Target, a DUF4138 domain-containing protein from Bacteroidota: MKNLLLVLCLGIAWSGFTTSQAVSFTLRNESLVAIPLEIPGVMKPNLSPMSNSGVSLEVGQKIFFRHQSKKYLLLEVSKNLEGEKILVNQLIKARKKELGL

Starting binder, a nanobody numbered sequentially along its chain: QVQLVESGGGLVQAGGSLRLSCAASGIFFRYNIMAWYRQDPGKQRALVARIDTDGNAFYDDSVKGRFTISRDNAKNTVHLQMNSLKPEDTAVYYCNAESDVVDRDYWGQGTQVTVSS

Here is the predicted structure of the unmutated complex.
Amino acid sequence: MKNLLLVLCLGIAWSGFTTSQAVSFTLRNESLVAIPLEIPGVMKPNLSPMSNSGVSLEVGQKIFFRHQSKKYLLLEVSKNLEGEKILVNQLIKARKKELGL
Amino acid sequence: QVQLVESGGGLVQAGGSLRLSCAASGIFFRYNIMAWYRQDPGKQRALVARIDTDGNAFYDDSVKGRFTISRDNAKNTVHLQMNSLKPEDTAVYYCNAESDVVDRDYWGQGTQVTVSS
């Protein structure tokens, strides 16, 4: 009984925990205002005006922005971001429109 | 990397119909203005139809009333329904994605449409 349960737990653990994919992309701020962002468990970058900031993050990692002290999802990292330049000020504008902000 | 893959081209008799499809892989599809362009040999690509992020469509005068562009943001697809086809519609048709949130636009490989008289 105990040995069968341990084998099932180990099998599930091995299948569930080994996949991680790093994605490198650029966060661009094309505005005249610094843009603070939050990447939980990683960093809180503050994007300088008219800047490019290279990042390397794992698939499934999330980037947040704040509006009136509340945190909102900016993007979730996927493989499709590899090598892209994200216009963060424009993406924030689009996200606010979607959220009714 | 966003990729655009066209399908649905081919040979059709004048007066017939084709439906072009463009499948996009990427998380920003809903922020893209999607379009179909055509290219004749030796010429620059010309706009045929465009659909914005709110679903508003624009058509070249030569195709108004015959072609319909549509998008499905849940499936990341855009379509061009081509009715009442004429031999003059013969060209390579390209899917295009233009974004305000990514610093580039994207093109598909093209699909040949040939309308025989």

The site combined a target strand, Lys85 to Leu87, with the loop residue Glu84 and helical stretches carrying Leu81, Leu91, Ala94, Lys97 and Glu98. The nanobody's CDR3 paired with the strand through backbone hydrogen bonds, while CDR1 set Ile27, Phe28 and Tyr31 against the neighboring hydrophobic surface. All structures and binding effects here were computed, and experiments might show something different.

Round 1 tried Val101Arg in CDR3, and predicted affinity fell sharply. Valine had hydrogen bonded through its backbone to the target's Leu87 and rested against Gln90 and Leu91. With arginine, the binder could not be placed reliably. A long, charged side chain was probably a poor match for this snug, largely nonpolar spot.

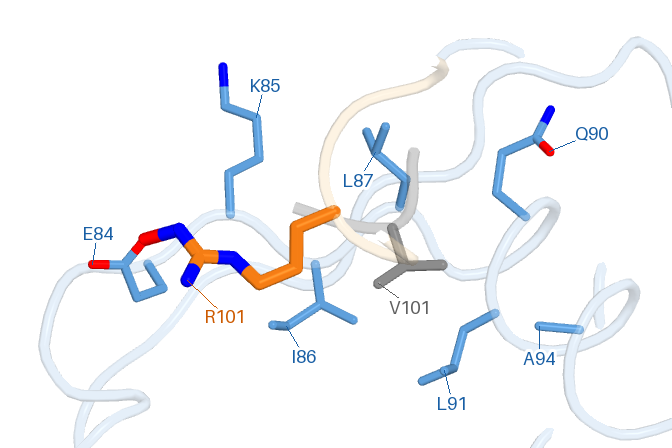
Val101Arg near target Leu87, Gln90 and Leu91, with the old side chain in gray, the new one in orange and target residues in blue. In every panel, a dashed line is a polar contact in that particular model; only those that persist from model to model count as bonds in the text.

Val101Tyr, in round 2, also brought a large fall in predicted affinity. Valine's contacts again gave way to an uncertain binding mode. Since an uncharged ring fared as badly as arginine, size or shape seemed the likelier problem: valine is compact, and its branching at the beta carbon suits an extended backbone.

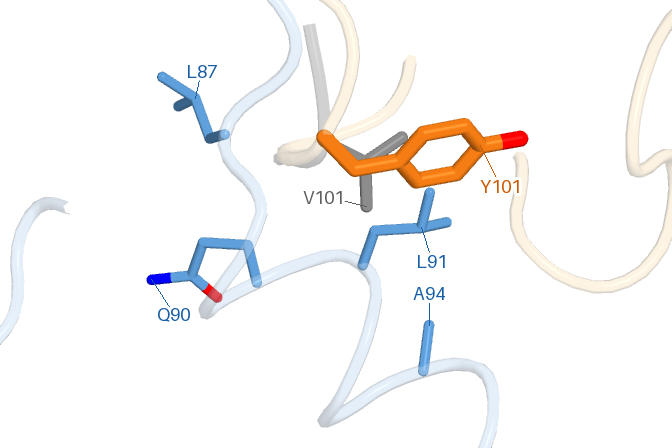
Val101Tyr with target Leu87, Gln90, Leu91 and Ala94.

In round 3, Tyr31Ile + Asp100Asn sent predicted affinity steeply down. Tyr31 of CDR1 had covered the target's Leu91, Ala94 and Glu98 and hydrogen bonded to Glu98, whereas Asp100 of CDR3 had only grazed Leu87 and Gln90. No dependable complex emerged. Losing the ring and hydroxyl was a plausible cause, but neither substitution was tested alone.

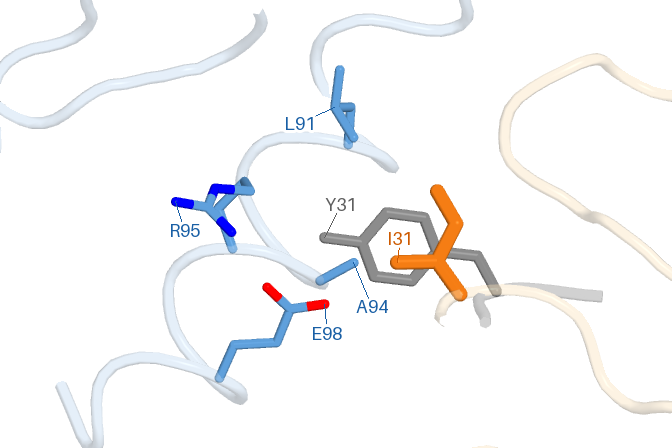
Tyr31Ile with target Leu91, Ala94, Arg95 and Glu98.

Round 4 made Asp54Gly in CDR2 and left predicted affinity about level. The aspartate's salt bridge to the target's Lys97 disappeared, and glycine made no lasting contact. The bridge apparently contributed little, as is common for charge pairs that compete with water. The starting design remained the baseline.

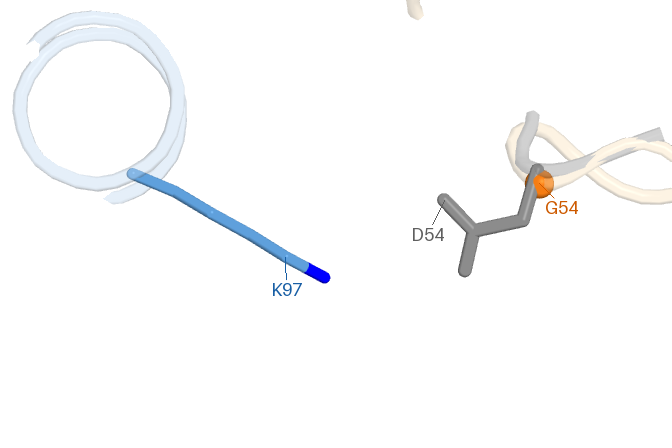
Asp54Gly with target Lys97.

Predicted affinity fell in round 5 with Val102Ala + Tyr106Arg, both in CDR3. Both original residues had leaned on the target's Glu84, and tyrosine had also hydrogen bonded to it. Alanine only skimmed the area, and arginine found no steady partner despite its complementary charge. The binder's Asp103 also lost its backbone bond to Lys85 and its contact with Leu87, and Arg30 drew less close to Glu98. The pair seemed to loosen the interface broadly.

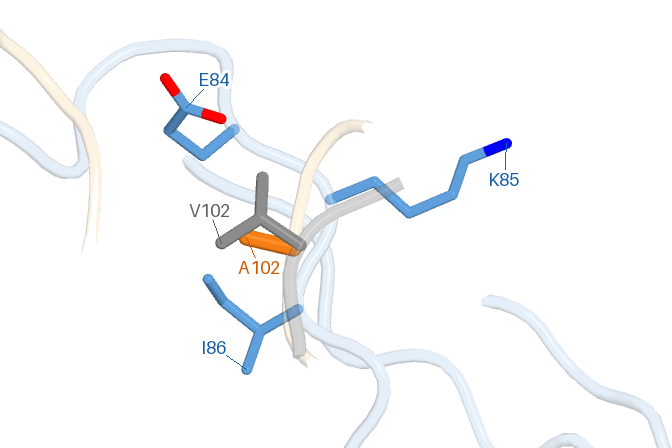
Val102Ala with target Glu84, Lys85 and Ile86.

Round 6 tried Asp100Glu in CDR3, and predicted affinity rose. The longer side chain kept the negative charge and, like aspartate, merely brushed the target's Leu87 and Gln90. The binder's Tyr106 even lost its packing against Glu84, so the contacts did not explain the gain. This design became the baseline.

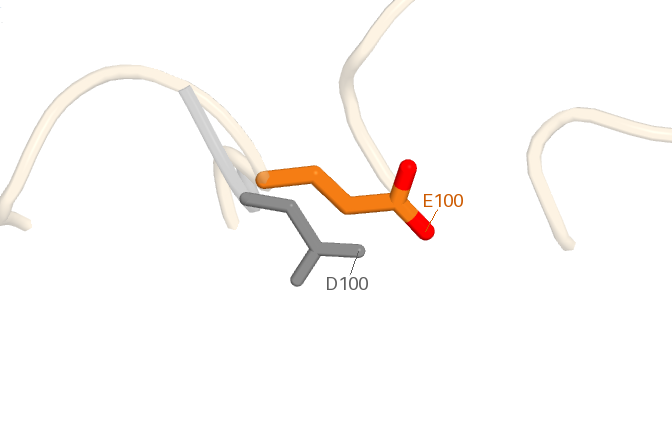
Asp100Glu, with no target residue close enough to be drawn.

With Arg30Lys in CDR1, round 7 left predicted affinity essentially unchanged. Arginine had lain against the target's Glu98 and formed a salt bridge with it, while sitting near the like-charged Arg95. Lysine kept only the bridge. Either positive residue seemed adequate, perhaps because less packing was offset by less repulsion. The baseline kept arginine.

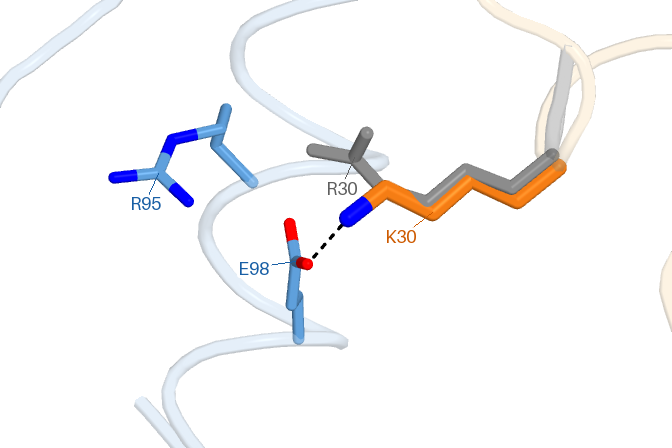
Arg30Lys with target Arg95 and Glu98.

Round 8 tested Asp54Glu, and predicted affinity held steady. Glutamate formed the same salt bridge to the target's Lys97 as aspartate. With removal and lengthening both neutral, this CDR2 position appeared to have little influence, and the substitution was not kept.

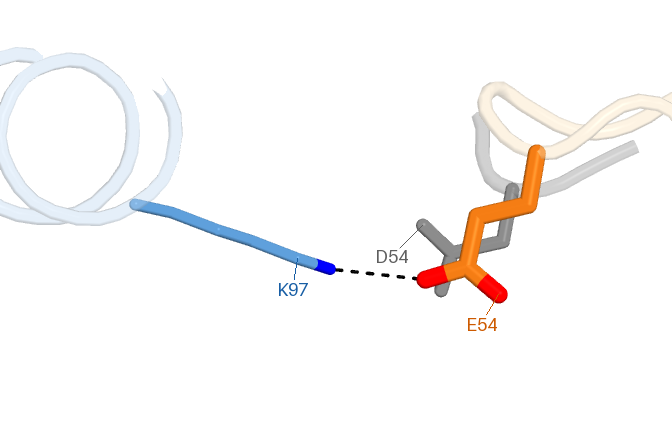
Asp54Glu with target Lys97.

Arg30Gly lowered predicted affinity in round 9. Glycine lost both the packing and the salt bridge with the target's Glu98, and Tyr106 settling back against Glu84 did not compensate. Set beside the lysine result, this suggested that a positive side chain reaching Glu98 was useful, although glycine may also have made CDR1 more flexible.

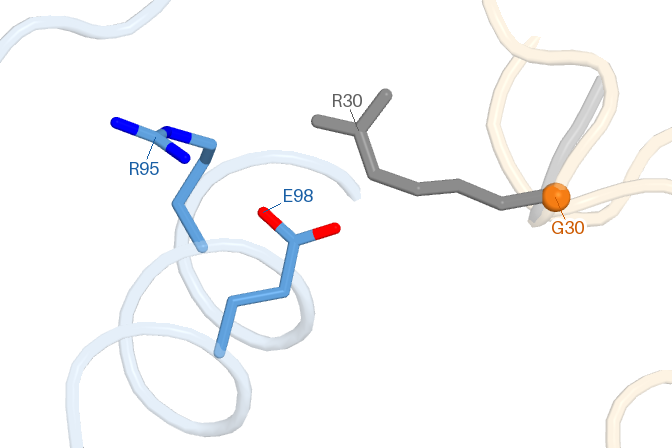
Arg30Gly with target Arg95 and Glu98.

In round 10, Asp103Tyr in CDR3 produced a fall in predicted affinity. Tyrosine preserved the backbone hydrogen bond to the target's Lys85 and the contacts with Lys85 and Leu87, but could not form aspartate's salt bridge. A small acidic residue probably suited the lysine's surroundings better than a bulky neutral ring.

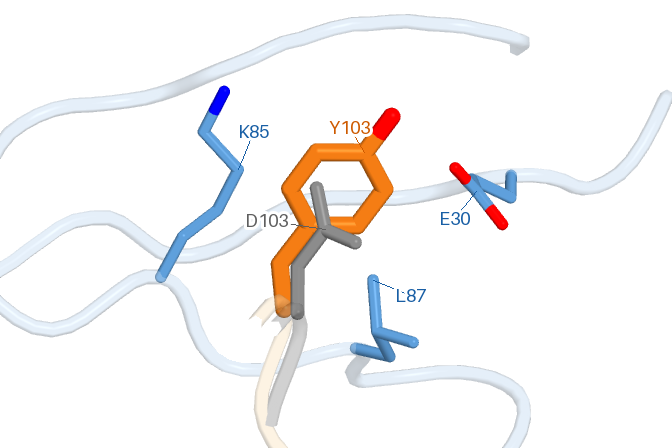
Asp103Tyr with target Glu30, Lys85 and Leu87.

Round 11 introduced Val102Ile, with no appreciable change in predicted affinity. Isoleucine retained valine's contact with the target's Glu84 and also reached Ile86. There was evidently room for another methyl group, but the added hydrophobic contact brought no clear benefit, and the baseline stood.

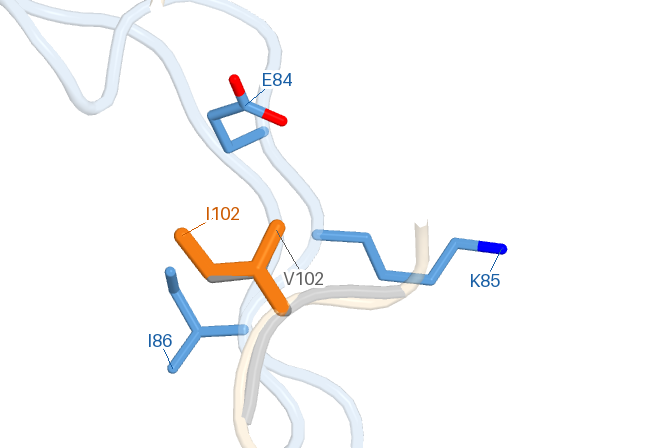
Val102Ile with target Glu84, Lys85 and Ile86.

Val102Ala, made alone in round 12, caused predicted affinity to fall. Alanine gave up the contact with the target's Glu84 and only grazed Lys85 and Leu87, although Tyr106 regained its packing against Glu84. Unlike valine and isoleucine, alanine lacks a beta branch, which may have helped hold CDR3 extended beside the target strand. It could therefore have accounted for some of the loss in round 5.

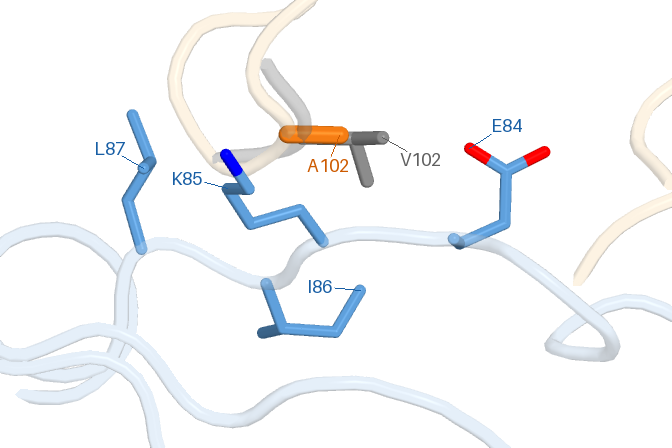
Val102Ala with target Glu84, Lys85, Ile86 and Leu87.

Round 13 combined Gly26Glu + Val102Thr, and predicted affinity rose. In CDR1, Glu26 brushed the target's Asn80 much as glycine had. Thr102 traded valine's contact with Glu84 for faint ones with Lys85 and Leu87, but kept a beta branch. The clearer changes lay elsewhere: framework residues Val2 and Ser25 gained backbone-mediated hydrogen bonds to Glu84 and Asn80, respectively, and Tyr106 again lay against Glu84. Meanwhile, Asp103 lost its salt bridge to Lys85 and its contact with Leu87. The binder may have settled into a slightly different fit, though neither substitution could be credited alone. Both joined Glu100 in the new baseline.

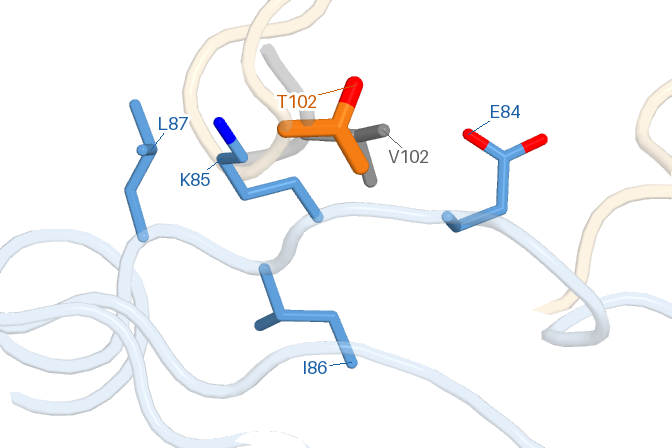
Val102Thr with target Glu84, Lys85, Ile86 and Leu87.

Predicted affinity dropped with Asp103Gly in round 14. Even without its salt bridge, aspartate had still rested against the target's Lys85 and bonded to its backbone. Glycine lost both interactions, keeping only a faint touch on Leu87, and Tyr106 slipped from its packing against Glu84. Added flexibility probably weakened the strand pairing, suggesting that Asp103 supplied more than charge.

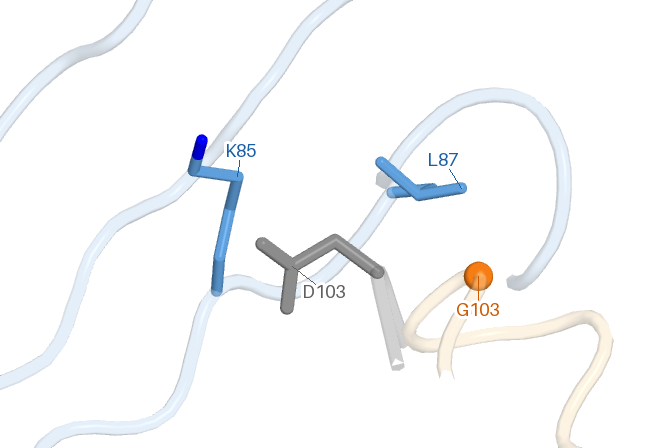
Asp103Gly with target Lys85 and Leu87.

Round 15 tried Tyr106His, and predicted affinity fell. Tyrosine had both lain against the target's Glu84 and hydrogen bonded to it, whereas histidine made only marginal contact. The binder's Ile27 also lost its hold on Leu81. Although histidine is aromatic and can donate a hydrogen bond, it probably lacked the necessary reach.

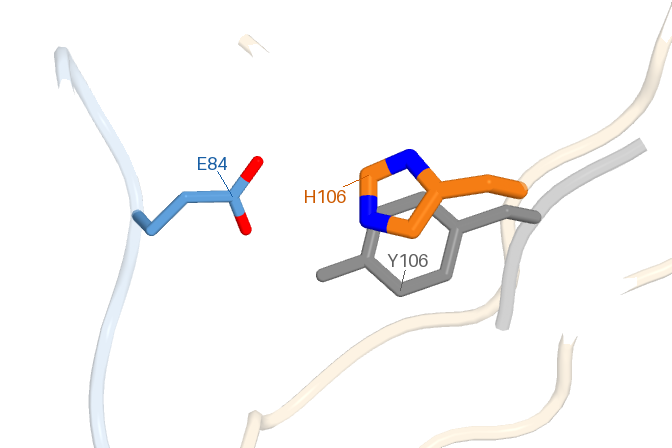
Tyr106His with target Glu84.

Tyr106Asn likewise reduced predicted affinity in round 16. Asparagine kept no stable contact with the target, and the bond from the binder's Val2 to Glu84 vanished too. Together with histidine, this suggested that polarity alone was insufficient, and that tyrosine's long, rigid ring placed its hydroxyl where Glu84 could use it.

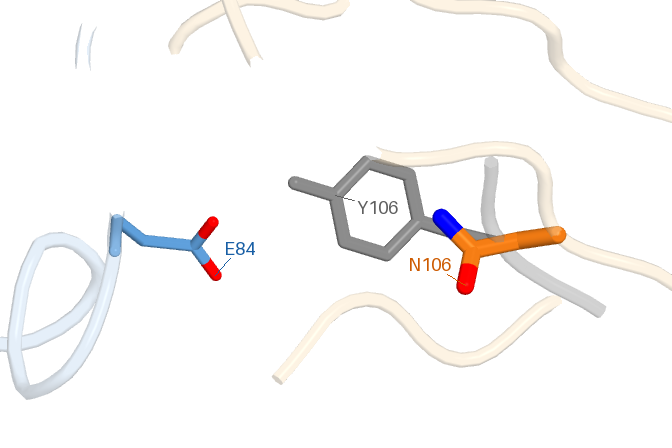
Tyr106Asn with target Glu84.

In round 17, Phe28Tyr + Asp103Thr led to a large fall in predicted affinity. Phe28 of CDR1 had nestled among the target's Leu75, Leu81, Ile86 and Leu91, but tyrosine retained only Leu81. Thr103 touched Lys85 and Leu87 yet lacked the backbone bond to Lys85. A hydroxyl would be costly to bury in such a nonpolar pocket, but the strand pairing also suffered, so the loss could not be assigned to either substitution.

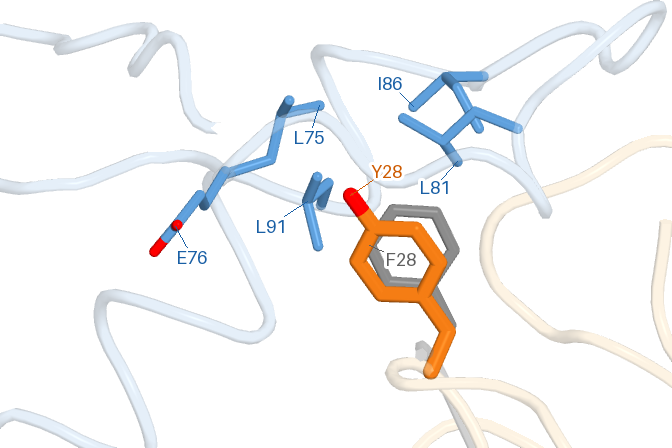
Phe28Tyr with target Leu75, Glu76, Leu81, Ile86 and Leu91.

The best design overall came from round 13 and carried Gly26Glu + Asp100Glu + Val102Thr. Its predicted affinity was far above that of the starting nanobody, and its interface was modelled with confidence.

Final binder: QVQLVESGGGLVQAGGSLRLSCAASEIFFRYNIMAWYRQDPGKQRALVARIDTDGNAFYDDSVKGRFTISRDNAKNTVHLQMNSLKPEDTAVYYCNAESEVTDRDYWGQGTQVTVSS

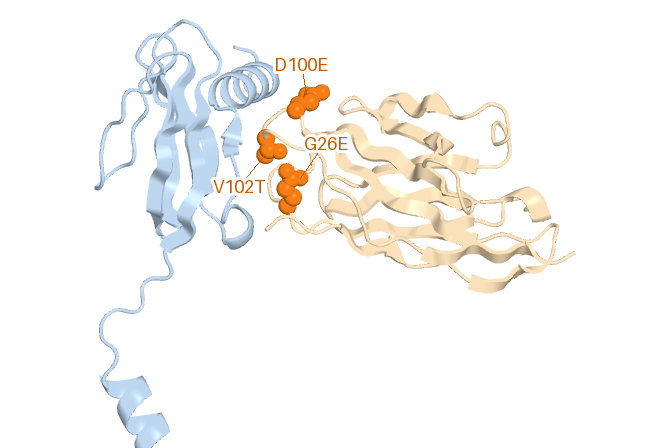
The whole final complex, with the target in pale blue, the binder in pale orange and side chains that differ from the start as orange spheres.

The predictions favored a binder that paired CDR3 with the target strand, with backbone bonds from Val101 to Leu87 and from Asp103 to Lys85. Position 101 did best with compact valine against Leu91, and position 103 with aspartate. At 102, beta-branched residues were accommodated, threonine having been tested only alongside Glu26. Glutamate was preferred to aspartate at 100, for reasons the contacts left open.

Around that pairing, the modelled interface rested on Phe28 in the target's hydrophobic pocket, Ile27 against Leu81, and Tyr31 across Leu91, Ala94 and Glu98, although the individual contributions of these residues were not isolated. The target's Glu98 favored arginine or lysine at binder position 30. Its Glu84 favored tyrosine at 106, and in the best design also engaged the binder's Arg104 and Val2. Binder position 54 was permissive.

The predictions argued against bulky residues at 101, alanine at 102, glycine at 30 or 103, tyrosine at 103, and shorter polar residues at 106. They also called for caution in changing either CDR1 aromatic, Phe28 or Tyr31, since both paired substitutions involving them brought large falls in predicted affinity.